# Substitutions in an antibody Fv against the PUA domain of glutamate 5-kinase 1

The starting design is an antibody Fv that lays its CDR-H3 across the PUA domain of Bacillus licheniformis glutamate 5-kinase 1, with CDR-L2 alongside. Every structure and binding effect described here is computed by a predictive model, and none is measured.

Target: SGKITVDEGAELAITENGGSLLPAGVTAISGDFPKGAVVEVYGPNGLAGKGQTLYSAAELEEVKGKRSDEFHHEEGIE

Starting design: VH: QVQLVQSGAEVKKPGSSVKVSCKASGYTFTDHYISWVRQAPGQGLEWMGRIDPYDGETNYAQKFQGRVTITADKSTSTAYMELSSLRSEDTAVYYCARSIKLLIPFHHFRYWGQGTTVTVSS VL: QSVLTQPPSASGTPGQRVTISCSGSSSISEEDLINWYQQLPGTAPKLLIYDDELRPRGVPDRFSGSKSGTSASLAISGLQSEDEADYYCAAWVISLKAYVFGGGIKLTVL

Binder residues carry H: or L: for the heavy or light chain, and target residues have no prefix. Numbering is sequential along each chain.

At the centre, H:L103 nestles among L21, P23, Y55 and F71, H:I104 meets I4, V39, G51 and T53, and H:F106 covers I14, G49 and K50. Beside them, L:L54 rests on L47 and G49, while L:E53 and L:R57 form salt bridges with K50 and E16, respectively. Each mutant is compared with the parent sequence, meaning the best design so far.

## K to W at position H:101

The H:W101 mutant, set against the parent sequence, is predicted to be an equivalent binder. Lysine only grazes L54, whereas the broad indole lies against L54 and H72. However, H:L103 loses its backbone hydrogen bond to L54, which may cancel the gain. Lysine stays.

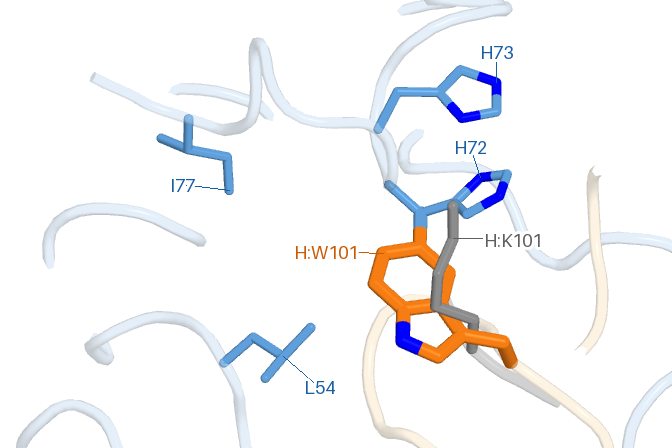
K to W at position H:101, with the old side chain gray, the new one orange, and target residues L54, H72, H73 and I77 blue. Dashes in these pictures mark polar contacts in a single prediction; the text goes by what most predictions agree on, which may be fewer bonds.

## L to V at position L:54

Predicted affinity with valine at L:54 stands far below that of the parent sequence. Leucine lies against L47 and G49, and the shorter valine may fail to reach them. The mutant cannot be placed reliably on the target, so that remains conjecture. Leucine is kept.

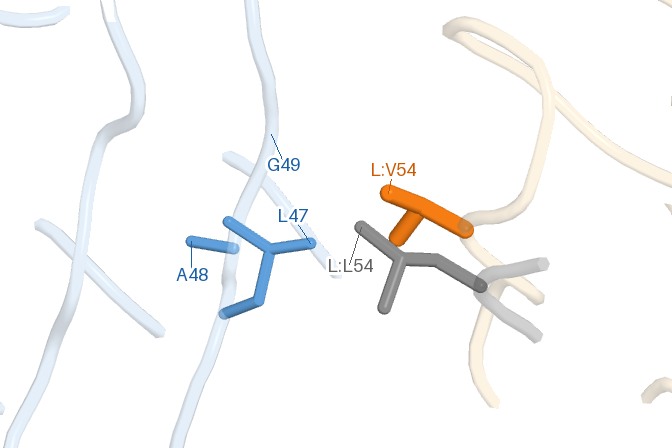
L to V at position L:54, beside target L47, A48 and G49.

## D to G at position H:31

Given glycine at H:31, the mutant is expected to equal the parent sequence in binding. Aspartate hydrogen-bonds to S20, while glycine merely brushes S20 and G76. That bond appears dispensable, but the substitution is not adopted.

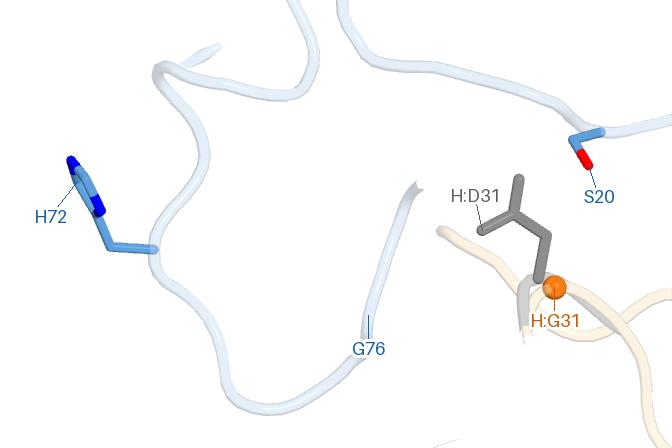
D to G at position H:31, near target S20, H72 and G76.

## Y to N at position H:54

Asparagine at H:54 is a probable wash for predicted binding. The CDR-H2 tyrosine leans on E78, and its smaller replacement hardly reaches H73. The ring's contact with the target's terminus seems to contribute little. Tyrosine remains.

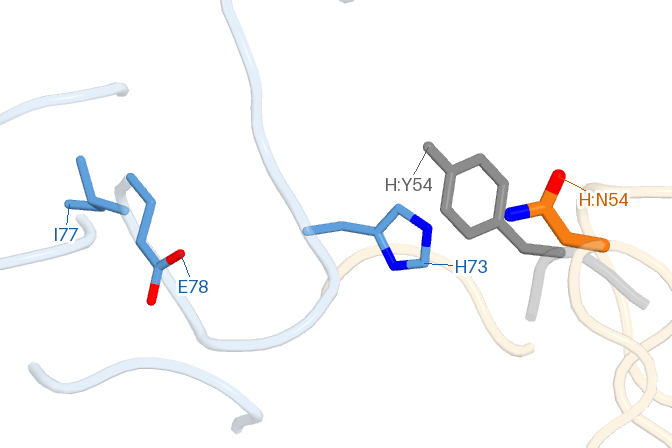
Y to N at position H:54, with target H73, I77 and E78.

## L to I at position H:103

With isoleucine at H:103, the modelled interface is plausibly as stable as before. The isomer keeps P23, F71 and the backbone bond to L54, trading L21 and Y55 for L60. This hydrophobic pocket apparently accepts either branching pattern, and leucine stays.

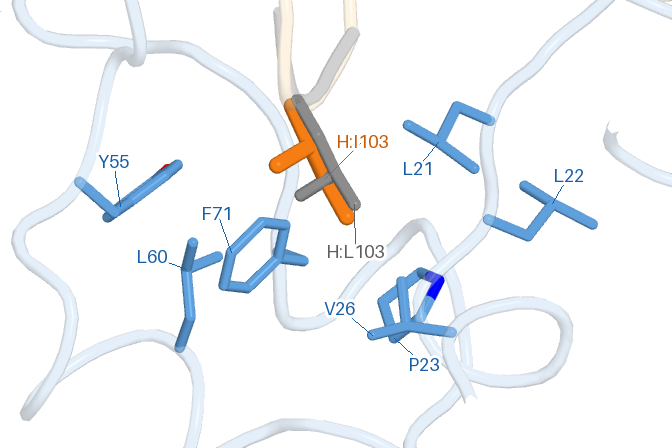
L to I at position H:103, among target L21, P23, Y55, L60 and F71.

## L to M at position H:103

The predicted complex bearing H:M103 is likely slightly looser than that of the parent sequence. Methionine gives up Y55 and reaches V26 and L60, while H:I104 loses V39 and H:F106 loses G49. A longer, more flexible chain may seat the loop less well, and it is not kept.

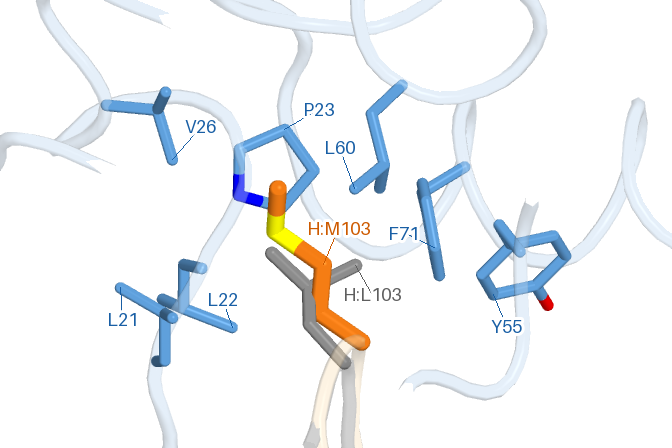
L to M at position H:103, among target L21, P23, V26, Y55, L60 and F71.

## R to Q at position H:98

The H:Q98 mutant, set against the parent sequence, is predicted to be a stronger binder. Arginine, at the base of CDR-H3, hydrogen-bonds to the N17 backbone, whereas glutamine only skims G18. H:F106 gains G51, but other loop contacts disappear, so the contacts do not explain the improvement. H:Q98 is carried forward.

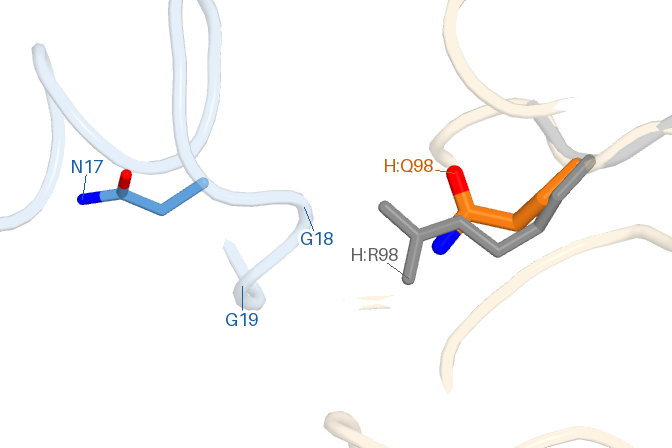
R to Q at position H:98, beside target N17, G18 and G19.

## P to V at position H:105

Computed affinity with valine at H:105 stands far above that of the parent sequence. Both residues touch L54, but valine adds a main-chain hydrogen bond with Q52, in a target strand. Proline has no amide hydrogen to donate, so replacing it probably lets the loop pair with that strand. H:L103 also recovers its backbone bond to L54, and H:H107 gains a hydrogen bond to Q52. H:V105 joins the parent sequence.

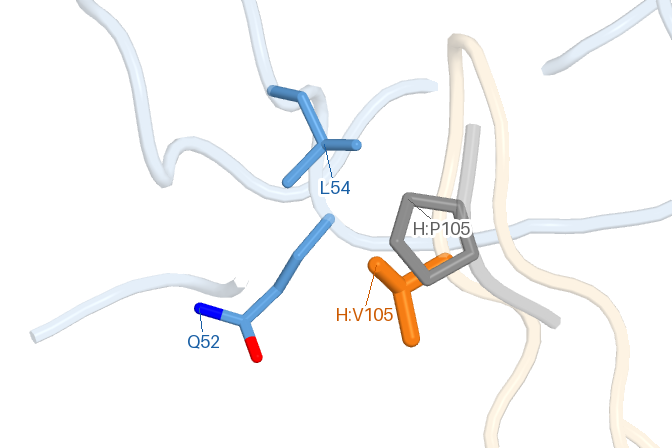
P to V at position H:105, with target Q52 and L54.

## L to I at position H:102

Given isoleucine at H:102, the mutant is expected to fall short of the parent sequence in binding. Contact shifts from S20 and H73 to S20 and L21, and neighbouring H:L103 loses F71. Bulk branching close to the backbone may disturb that neighbour's fit. The substitution is dropped.

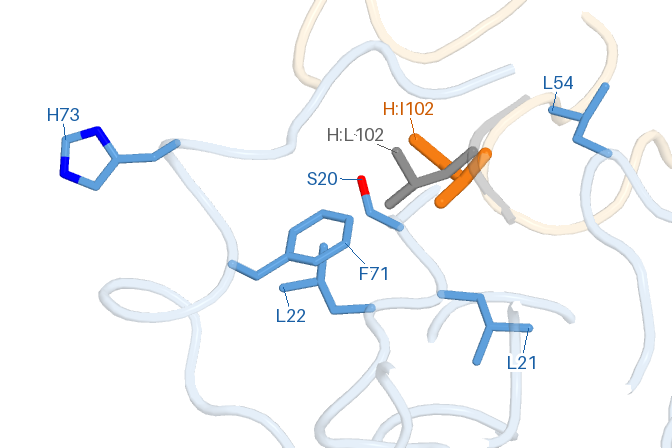
L to I at position H:102, near target S20, L21, F71 and H73.

## I to N at position H:100

For asparagine at H:100, the binding prediction is a probable wash. Isoleucine's packing against I14 and N17 gives way to a hydrogen bond with the G19 backbone, apparently an even exchange. Isoleucine stays.

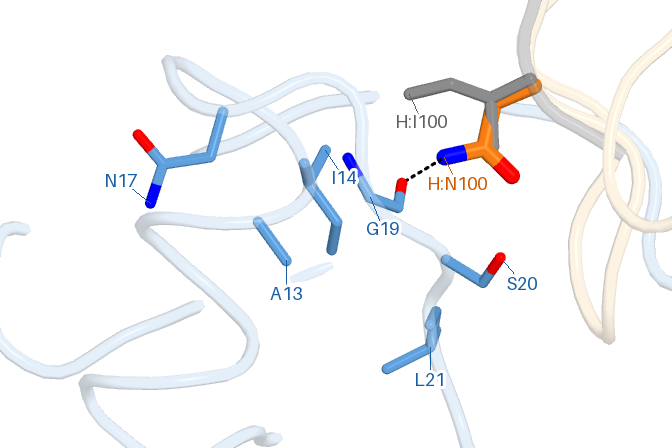
I to N at position H:100, near target I14, N17 and G19.

## H to L at position H:107

With leucine at H:107, the modelled interface is plausibly far less stable. Histidine hydrogen-bonds to Q52; leucine still touches it but offers no polar partner. L:D51 and L:L54 also lose contact with G49, so the cost may combine a missing bond with a shifted light chain. Histidine is retained.

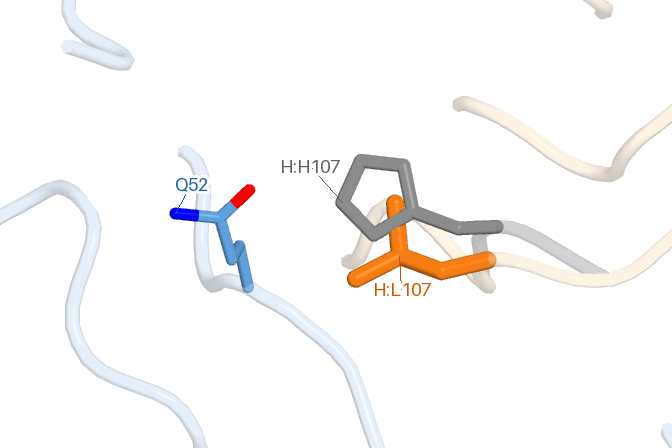
H to L at position H:107, beside target Q52.

## Y to W at position H:33

The predicted complex bearing H:W33 is likely no tighter or looser than that of the parent sequence. Tyrosine has no consistent target contact, while tryptophan reaches E75. H:D52 also comes near the like-charged E74, perhaps offsetting the added packing. Tyrosine stays.

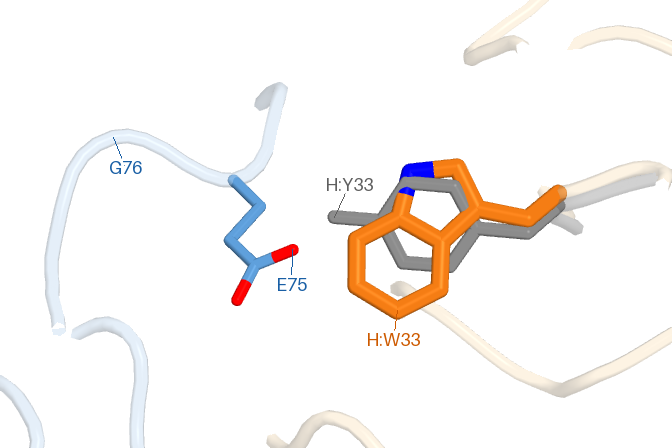
Y to W at position H:33, with target E75 and G76.

## L to S at position H:102

Set against the parent sequence, the H:S102 mutant is a stronger binder in the prediction. Serine keeps S20 and exchanges H73 for L21, and H:Y54 picks up H72. Isoleucine touches the same residues as serine and fares worse, so those partners alone cannot be the reason. Possibly a small side chain fits here without pulling H:L103 off F71. H:S102 is carried forward.

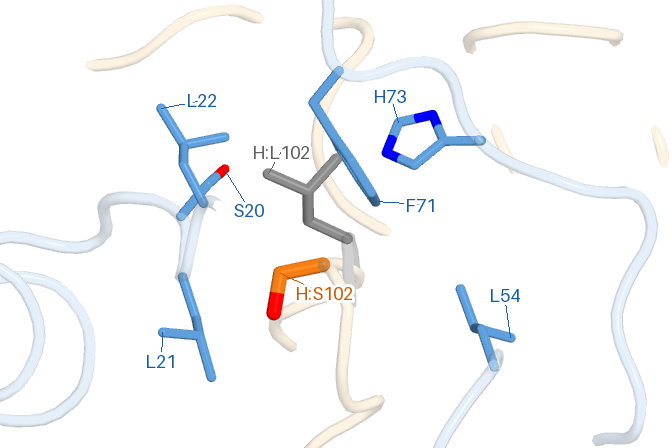
L to S at position H:102, near target S20, L21, F71 and H73.

## V to Y at position H:105

Predicted affinity with tyrosine at H:105 stands level with that of the parent sequence. Valine's contact with L54 goes, but the backbone bond to Q52 survives, suggesting that the main chain matters most here. Valine remains.

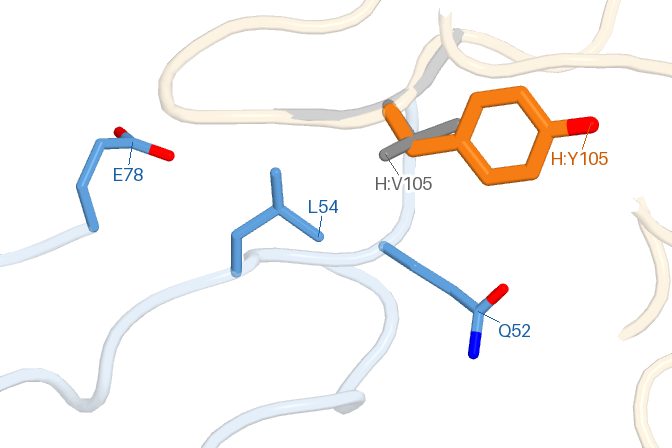
V to Y at position H:105, with target Q52, L54 and E78.

## V to A at position H:105

Given alanine at H:105, the mutant is expected to match the parent sequence in binding. It too loses L54 and keeps the Q52 backbone bond. That such different sizes perform alike supports the idea that valine's advantage comes from removing proline. Valine again stays.

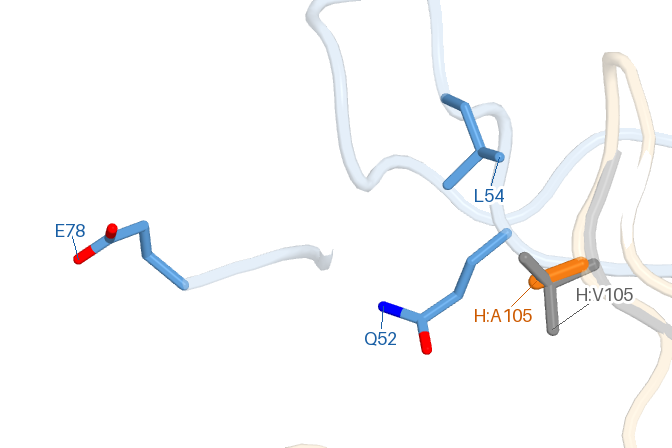
V to A at position H:105, with target Q52, L54 and E78.

## I to Q at position H:100

Glutamine at H:100 is another probable wash for computed binding. It preserves isoleucine's contact with I14 and adds hydrogen bonds to the A13 and G19 backbones, which may only repay the cost of taking its amide out of water. Isoleucine is kept.

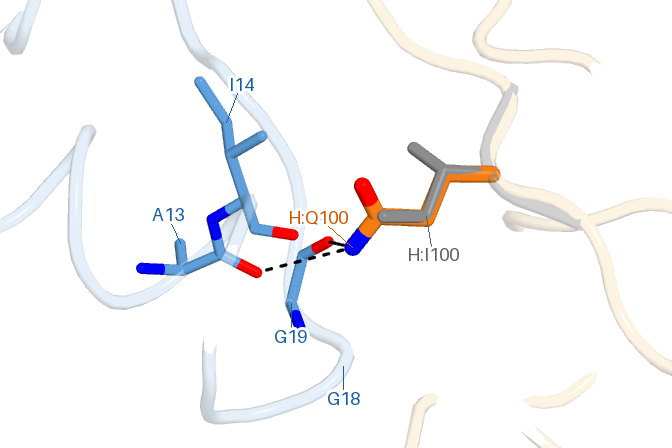
I to Q at position H:100, near target A13, I14, G18 and G19.

## The resulting design and what the target wants

The best design combines R to Q at position H:98, L to S at position H:102 and P to V at position H:105. It is predicted to bind far better than the starting design, with a confidently modelled interface.

Final design: VH: QVQLVQSGAEVKKPGSSVKVSCKASGYTFTDHYISWVRQAPGQGLEWMGRIDPYDGETNYAQKFQGRVTITADKSTSTAYMELSSLRSEDTAVYYCAQSIKSLIVFHHFRYWGQGTTVTVSS VL: QSVLTQPPSASGTPGQRVTISCSGSSSISEEDLINWYQQLPGTAPKLLIYDDELRPRGVPDRFSGSKSGTSASLAISGLQSEDEADYYCAAWVISLKAYVFGGGIKLTVL

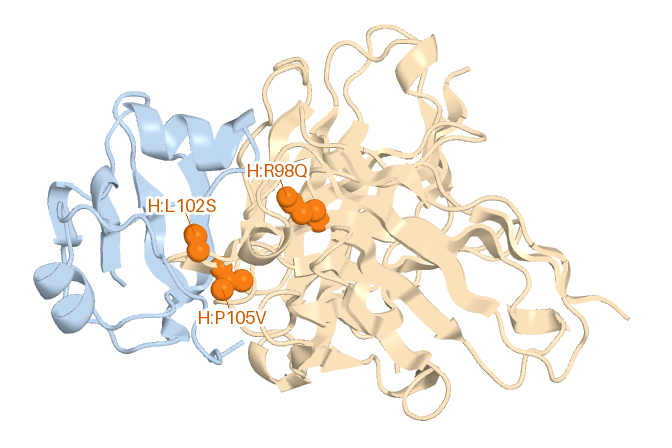
The whole final complex, with the target pale blue, the binder pale orange, and the H:Q98, H:S102 and H:V105 side chains as orange spheres.

The predictions favor a CDR-H3 that combines hydrophobic anchors with backbone pairing. Leucine or isoleucine at H:103 suits the pocket around P23 and F71. H:I104 covers the strand residues around V39 and V41, and H:F106 reaches I14, although neither is tested by substitution. At H:105, a backbone able to bond with Q52 appears more important than side-chain size.

Around this core, they favor a hydrogen-bonding histidine at H:107, a small serine at H:102, and glutamine over arginine at H:98. On the light chain they favor leucine at L:54, beside the untested acidic residues L:D51, L:D52 and L:E53 that surround K50. Positions H:31, H:33, H:54, H:100 and H:101 tolerate the substitutions tried, without benefit.

For predicted binding, the main things to avoid are proline at H:105, leucine at H:107 and valine at L:54, followed by isoleucine at H:102 and, more mildly, methionine at H:103.